The target is an antibiotic biosynthesis monooxygenase family protein from a Sphingomonas bacterium. Its site combines a helical stretch bearing both small and acidic side chains with neighbouring loops and a strand whose backbone is open to hydrogen bonding.

Target sequence: MSVLCTATWVIRQECADDFVTTLGGMFAETRTHDGFIGIRLLKSETAENEFILLQEWETTQHHQAYVAFRGERGDLDRLAAMTAGPTPIRYWGADPLAAA

We begin with this 84-residue minibinder: GEEEIEIDFEEVKEDYREDPFKVLQFLSRLFRAVKNAKKPELEKLKEKVEKFYELLKKLLPGDGSFDIAKEFIKLIRSEIKRRQ

A model of the two together, with the target as the first chain:
């Protein structure tokens, strides 16, 4: 029914606080977009300056439109400038074990 | 600075292989260039956008960034059409 999106971020050490502040500052607006369900940013317990952004959306298309909105604003460029490595983005759907 | 954008499609292919999110970064810069371009430059940008769209259609999905890039290009194409 809904979809979970994960984005794994590897952030330059000098940018870690800026990354959290910048991304966190976006969340109020993110919650207003069509299809939005939930968002969390988690810091890695095992890898320095690594984070996972967890988003739940009604559909992958809702998330894709939202990210394009961020790109239009220049926000993807701001975030990309802080990274120290690749940022994989993946979609996760139904739980094959759930009685949902 | 940011009004100068250089789009090298061979460079984008390499970035796409190593970090698909960098494709989104390039698309964001292209979108802003389209929004700010005057009409003669807009025609040049239209050609670049269509070439990139054809390249993107040949790539197989393996990361969510590819699907996001396709949606993003649709928005860029719509902006070009609106301004023509």
């Amino acid at each position: 029914m809904s979809v979970l999106c994960t984005a794994t971020w590897v952030i330059r050490q000098e940018c870690a606080d800026d990354f959290v502040t910048t991304l966190g500052g976006m969340f109020a607006e993110t919650r207003t977009h069509d299809g939005f369900i939930g968002i969390r940013l988690l810091k890695s317990e095992t890898a320095e300056n690594e984070f996972i952004l967890l988003q739940e959306w009604e559909t992958t298309q809702h998330h894709q439109a939202y990210v394009a909105f961020r790109g239009e604003r220049g926000d993807l460029d701001r975030l990309a400038a802080m990274t120290a490595g690749p940022t994989p983005i993946r979609y996760w759907g139904a739980d094959p074990l759930a009685a949902a | 600075g940011e009004e100068e954008i250089e789009i090298d499609f061979e460079e984008v292919k390499e970035d796409y292989r190593e970090d698909p999110f960098k494709v989104l970064q390039f698309l964001s810069r292209l979108f802003r260039a389209v929004k700010n371009a005057k009409k003669p430059e807009l025609e040049k940008l239209k050609e670049k956008v269509e070439k990139f769209y054809e390249l993107l259609k040949k790539l197989l999905p393996g990361d969510g960034s590819f699907d996001i890039a396709k949606e993003f290009i649709k928005l860029i194409r719509s902006e070009i059409k609106r301004r023509q």

The binder's helix 2 lies along target residues G71 to A80, while its helix 4 and the preceding loop meet the target around Q64 and I89. All structures and outcomes here come from comparing computed models, not from measurement.

## Step 1: Positions 32 and 71

Binder R32 forms a salt bridge with target D77, and binder E71 rests on target Q64. With R32→F/E71→R, would the binder hold on more firmly?

Result: No, it is predicted to hold less firmly. The binder shifts, bringing F32 against target E72 and letting R71 hydrogen-bond to target T60. Losing the salt bridge may be the cost, though either swap could be responsible.

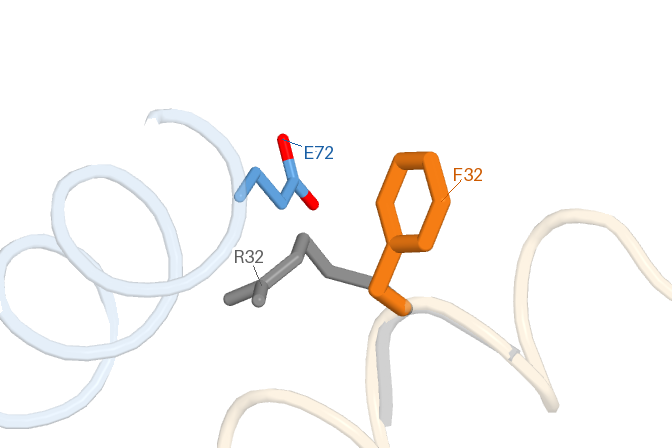
R32→F beside target E72, with the old binder laid onto the new pose, the old side chain gray, the new one orange and the target blue. These views use one predicted model apiece and draw its polar contacts as dashes; the text goes by what most predictions agree on, which may be fewer bonds.

## Step 2: Positions 19 and 68

The binder's loop residue D19 touches target P86 and hydrogen-bonds to the backbone of T87. Binder I68, in helix 4, nestles among target H63, Q64, V67 and I89. If we make D19→W/I68→N, do we lose affinity?

Result: Yes, predicted affinity falls sharply, and the binder can no longer be placed reliably. Plausibly, tryptophan disrupts the hydrogen bond and asparagine is too polar for a partly hydrophobic hollow.

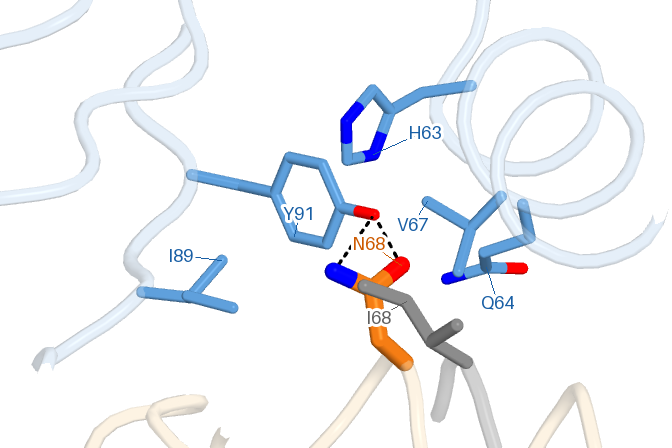
I68→N with target H63, Q64, V67, I89 and Y91.

## Step 3: Positions 35 and 68

Binder K35, in helix 2, makes a salt bridge with target E72, while binder I68 sits between the target's helix and strand. What verdict would you give K35→Y/I68→H?

Result: Very unfavourable; modelled binding drops steeply. There is no dependable complex to inspect, but tyrosine lacks lysine's charge, and a polar histidine ring probably replaces isoleucine poorly.

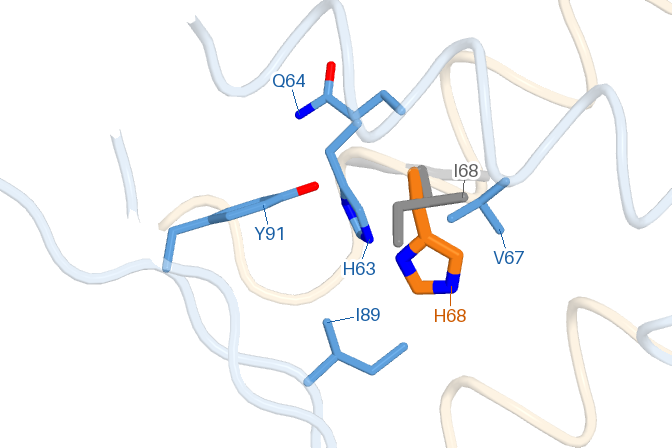
I68→H, laid onto the earlier design's pose, with target H63, Q64, V67, I89 and Y91.

## Step 4: Position 65

Binder S65, early in helix 4, just grazes target I89. Given S65→A, would the binder grip more firmly?

Result: No, the predicted grip is about as firm as before. Alanine makes the same glancing contact, so the hydroxyl seems to add little. We keep serine.

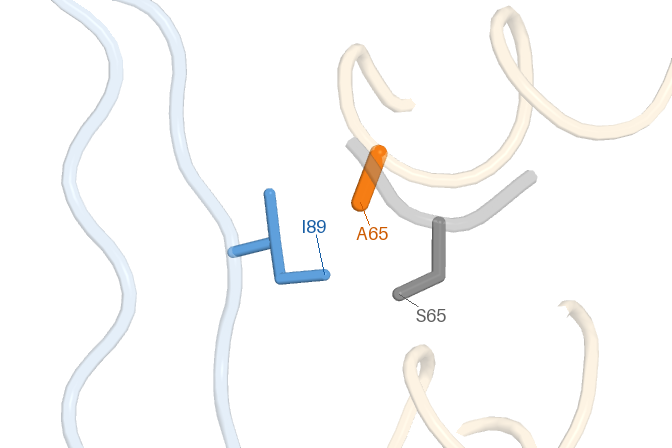
S65→A near target I89.

## Step 5: Positions 21, 68 and 72

Binder F21, in helix 2, sits against target W9, L76, A80 and T87. In helix 4, I68 occupies its hollow and F72 covers target A68 and G71. If we make F21→P/I68→V/F72→K, do we lose affinity?

Result: Yes, computed affinity falls a long way, and no trustworthy arrangement emerges. Every swap removes hydrophobic surface, and proline may also disturb its helix, but we cannot apportion the blame.

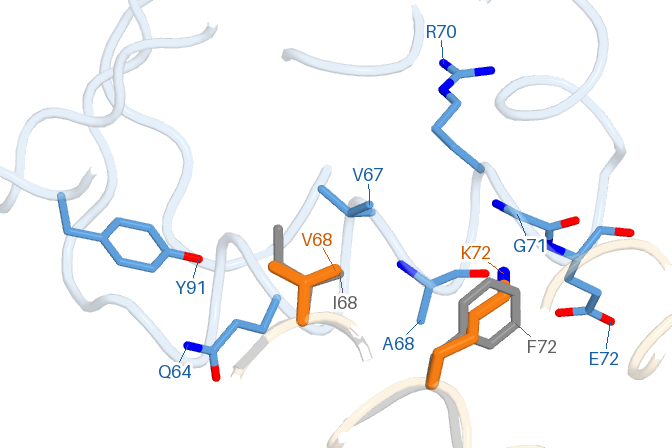
I68→V/F72→K, laid onto the earlier design's pose, near target Q64, V67, A68 and G71.

## Step 6: Position 21

Consider binder F21 alone, its ring on the largely hydrophobic patch around target W9. How would you judge F21→I?

Result: Unfavourable; predicted binding goes down. Isoleucine still meets target W9 and T87 but misses L76 and A80. Among other rearrangements, binder D63 loses its hydrogen bond to the backbone of target I89. The patch appears to need the reach of the larger side chain.

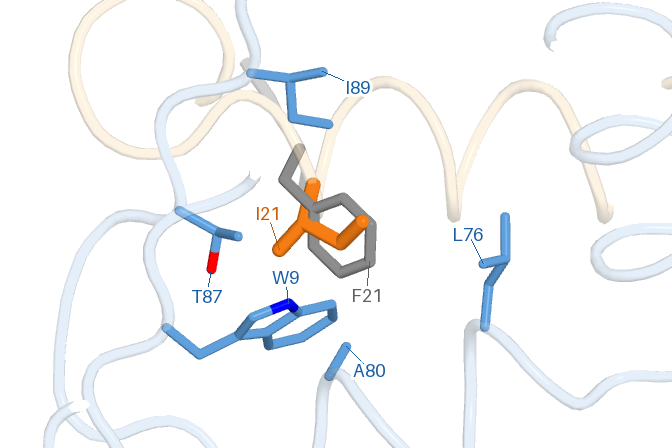
F21→I with target W9, L76, A80, T87 and I89.

## Step 7: Positions 62, 64 and 68

The binder's loop residue G62 brushes target R90. Binder G64 shares a backbone-to-backbone hydrogen bond with target I89, which binder I68 also touches. Would G62→W/G64→Y/I68→Y give a firmer hold?

Result: No, the expected hold is far weaker, and the binder's position becomes uncertain. Three bulky rings probably crowd a region where the chains must approach closely.

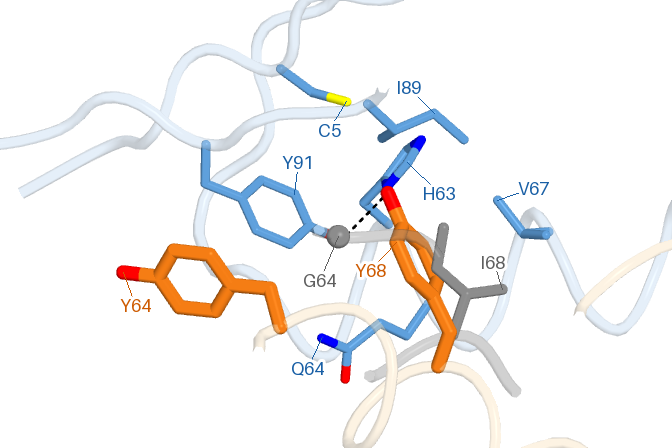
G64→Y/I68→Y with target C5, H63, Q64, V67, I89 and Y91.

## Step 8: Position 72

We are still working from the starting design, whose F72 lies over target A68 and G71. If we make F72→M, do we lose affinity?

Result: No, we are predicted to gain it. Methionine touches target A68 and L76, binder F21 now reaches target I89, and binder S28 hydrogen-bonds to the backbone of target G71. A flexible, unbranched chain may let the surfaces settle together better. This becomes the best design so far.

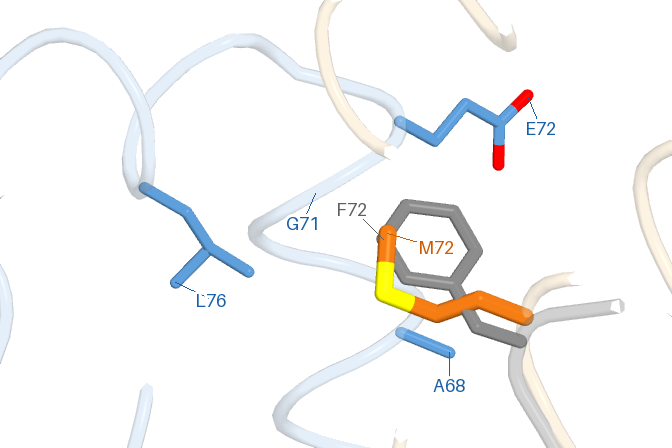
F72→M with target A68, G71, E72 and L76.

## Step 9: Position 29

Binder R29, in helix 2, leans on target D77 and forms a salt bridge with it. What is your verdict on R29→K?

Result: Unfavourable; computed binding declines. Lysine still touches target D77, but the salt bridge is gone. Positive charge alone seems insufficient: arginine's longer reach and forked tip probably suit this carboxylate, so R29 stays.

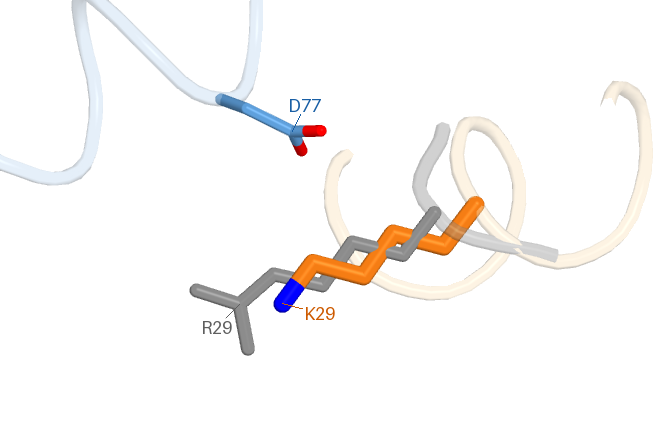
R29→K beside target D77.

## Step 10: Positions 32, 64 and 71

Binder R32 now hydrogen-bonds to the backbone of target R73. Binder G64 pairs with target I89, and binder E71 meets target Q64. Carrying R32→H/G64→M/E71→F, would the binder hold more firmly?

Result: No, much less firmly in the prediction. H32 only skims target E72, M64 touches target R90 and Y91 but loses the backbone bond, and F71 spreads over target Q64, A65 and A68. The lost hydrogen bonds likely outweigh the added packing.

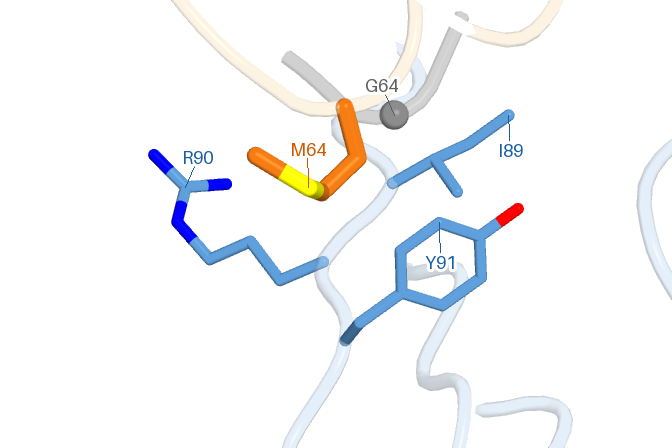
G64→M with target I89, R90 and Y91.

## Step 11: Positions 25, 28 and 67

In the binder's helix 2, Q25 hydrogen-bonds to target D77 and touches target A80, while S28 bonds to the backbone of target G71. Binder D67, in helix 4, grazes target Q64. Does Q25→V/S28→G/D67→A cost us affinity?

Result: No, predicted affinity rises, and all three swaps carry forward. V25 lies against target L76 and D77, the binder's G28 and A67 make only faint contact, and its R32 gains a hydrogen bond to the backbone of target G71. Valine's hydrophobic contact may help, as may shedding a negative charge near an acidic site, but no swap is tested alone.

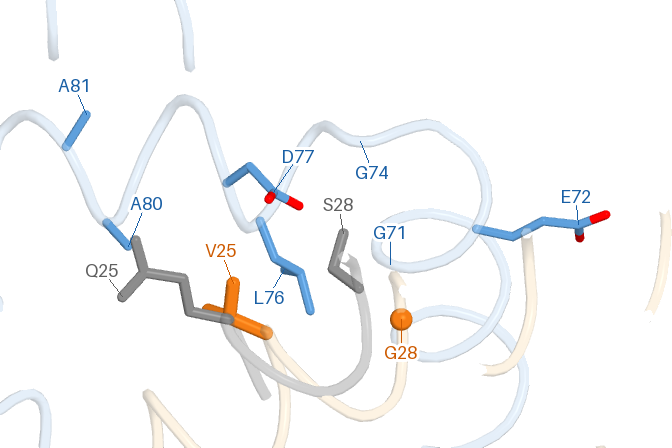
Q25→V/S28→G near target G71, E72, L76, D77 and A80.

## Step 12: Positions 8 and 62

Binder D8 and G62 lie in loops, and neither now keeps lasting contact with the target. What verdict would you give D8→E/G62→P?

Result: Neutral; modelled binding is flat. Neither new residue engages the target, which presumably explains the indifference. Neither swap is kept.

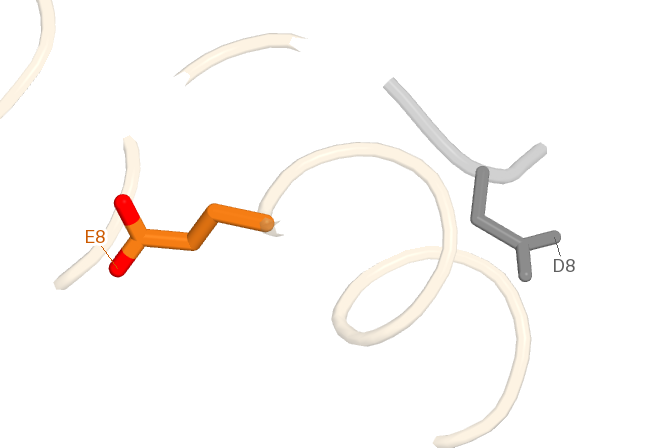
D8→E, with the old binder laid onto the new pose and no target residue close enough to draw.

## Step 13: Position 31

Binder F31, in helix 2, rests against target E72. With F31→M, would the hold be firmer?

Result: No, it is predicted to be about as firm as before. Methionine meets the same glutamate, suggesting that this contact needs no aromatic ring. F31 stays.

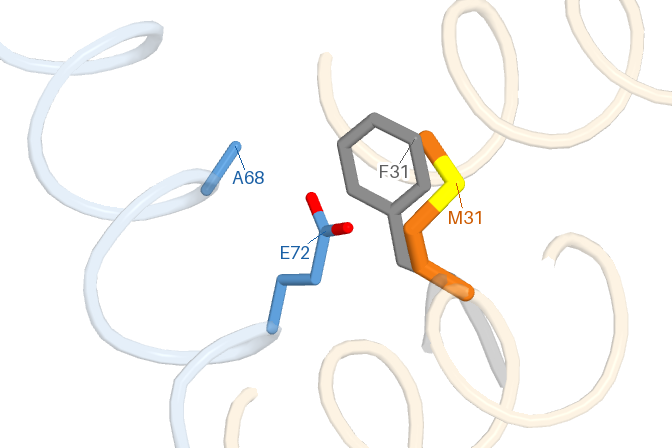
F31→M with target A68 and E72.

## Step 14: Positions 28 and 31

Binder G28 lightly brushes target G71 and E72, and binder F31 leans on that same glutamate. If we make G28→S/F31→I, do we lose affinity?

Result: No, computed affinity is kept. S28 touches target G71 and hydrogen-bonds to target D77, while I31 maintains the contact with target E72. This hints that glycine is not essential to the gain in step 11. The best design so far is unchanged.

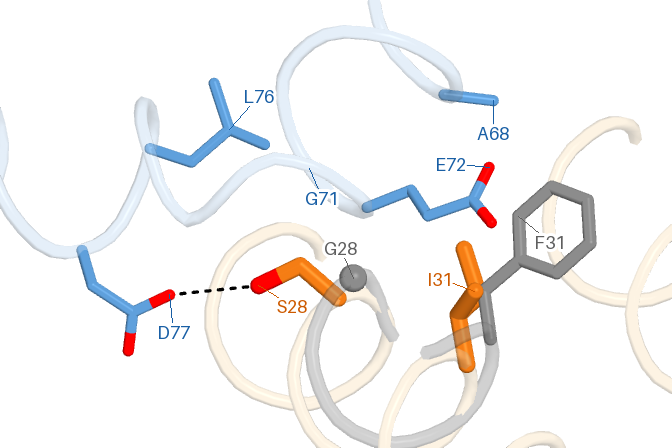
G28→S/F31→I with target A68, G71, E72, L76 and D77.

## Step 15: Positions 67 and 72

Binder A67 skims target Q64 and Y91, and binder M72 by now rests only on target A68. How would you rate A67→S/M72→L?

Result: Unfavourable; expected binding goes down, and both swaps are dropped. Each residue keeps the same partners, so the contacts do not explain the loss. Branched leucine may fit less easily, or serine may support the helix less well than alanine.

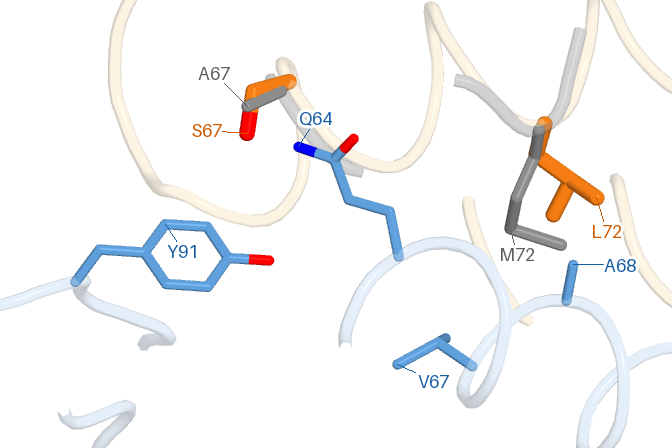
A67→S/M72→L with target Q64, V67, A68 and Y91.

## Step 16: Positions 60 and 71

The binder's loop residue L60 has no regular partner on the target, while its E71 lies against target Q64. Would L60→Q/E71→F make the binder hold more firmly?

Result: Yes, it is predicted to hold more firmly, and we keep both swaps. F71 covers target Q64 and A65, while Q60 stays out of the interface. The ring's broader contact is the likelier cause, though we cannot exclude a role for Q60. E71→F also appears in step 10, where its companion swaps probably do the damage.

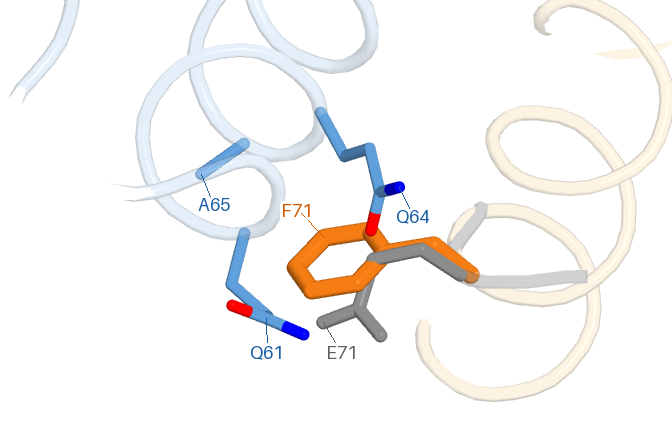
E71→F with target Q61, Q64 and A65.

## Step 17: Position 31

In this updated binder, F31 still touches target E72. If we make F31→M here, do we lose affinity?

Result: No, predicted affinity holds steady. Methionine again preserves the contact with target E72, so the position appears tolerant in both settings. We retain F31.

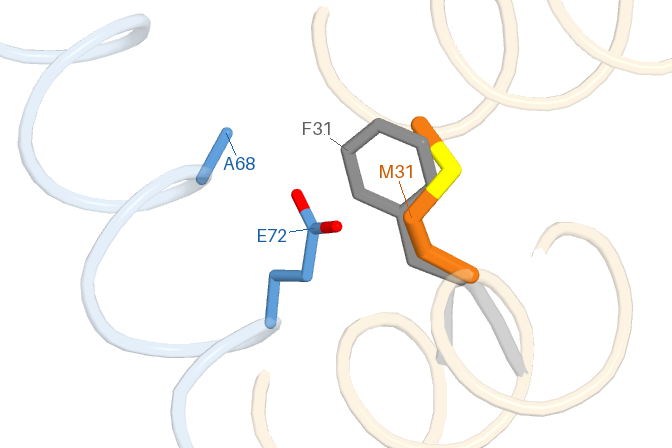
F31→M beside target A68 and E72.

## What this target wants

The best design overall comes from step 16 and carries Q25→V/S28→G/L60→Q/D67→A/E71→F/F72→M. It is predicted to bind far better than the start, with a confidently modelled interface.

Final sequence: GEEEIEIDFEEVKEDYREDPFKVLVFLGRLFRAVKNAKKPELEKLKEKVEKFYELLKKLQPGDGSFAIAKFMIKLIRSEIKRRQ

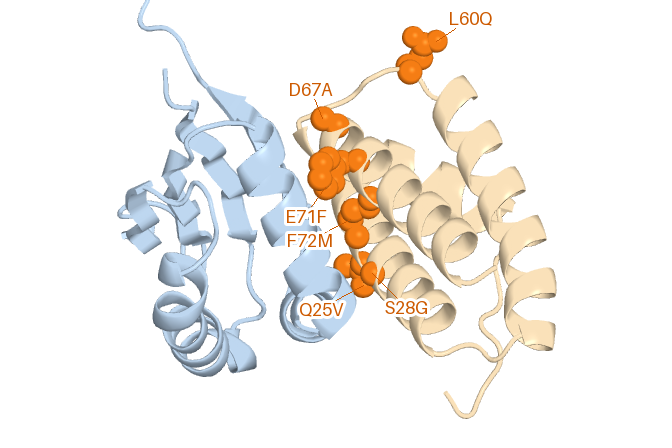
The final complex, with the target pale blue, the binder pale orange and the side chains that differ from the start as orange spheres.

Along the binder's helix 2, the predictions favour hydrophobic contact beside positive charge. F21 spans the patch formed by target W9, L76, A80 and T87, and V25 adjoins it at target L76. Binder R29 and R32 pair with target D77, and binder K35 with target E72.

Near the target's strand, the favoured designs preserve hydrogen bonds to its backbone, from binder D19 to target T87 and from binder D63 and G64 to target I89. Along helix 4, they offer nonpolar side chains of particular shapes: isoleucine at 68 between target V67 and I89, phenylalanine at 71 over target Q64 and A65, and flexible methionine at 72 against target A68.

The predictions argue against trading the binder's F21 for isoleucine or its R29 for lysine. They also discourage adding bulk at G64 or replacing R32 or I68, although those swaps occur only alongside others. Binder positions 8, 28, 31 and 65 appear to tolerate the modest changes tried there.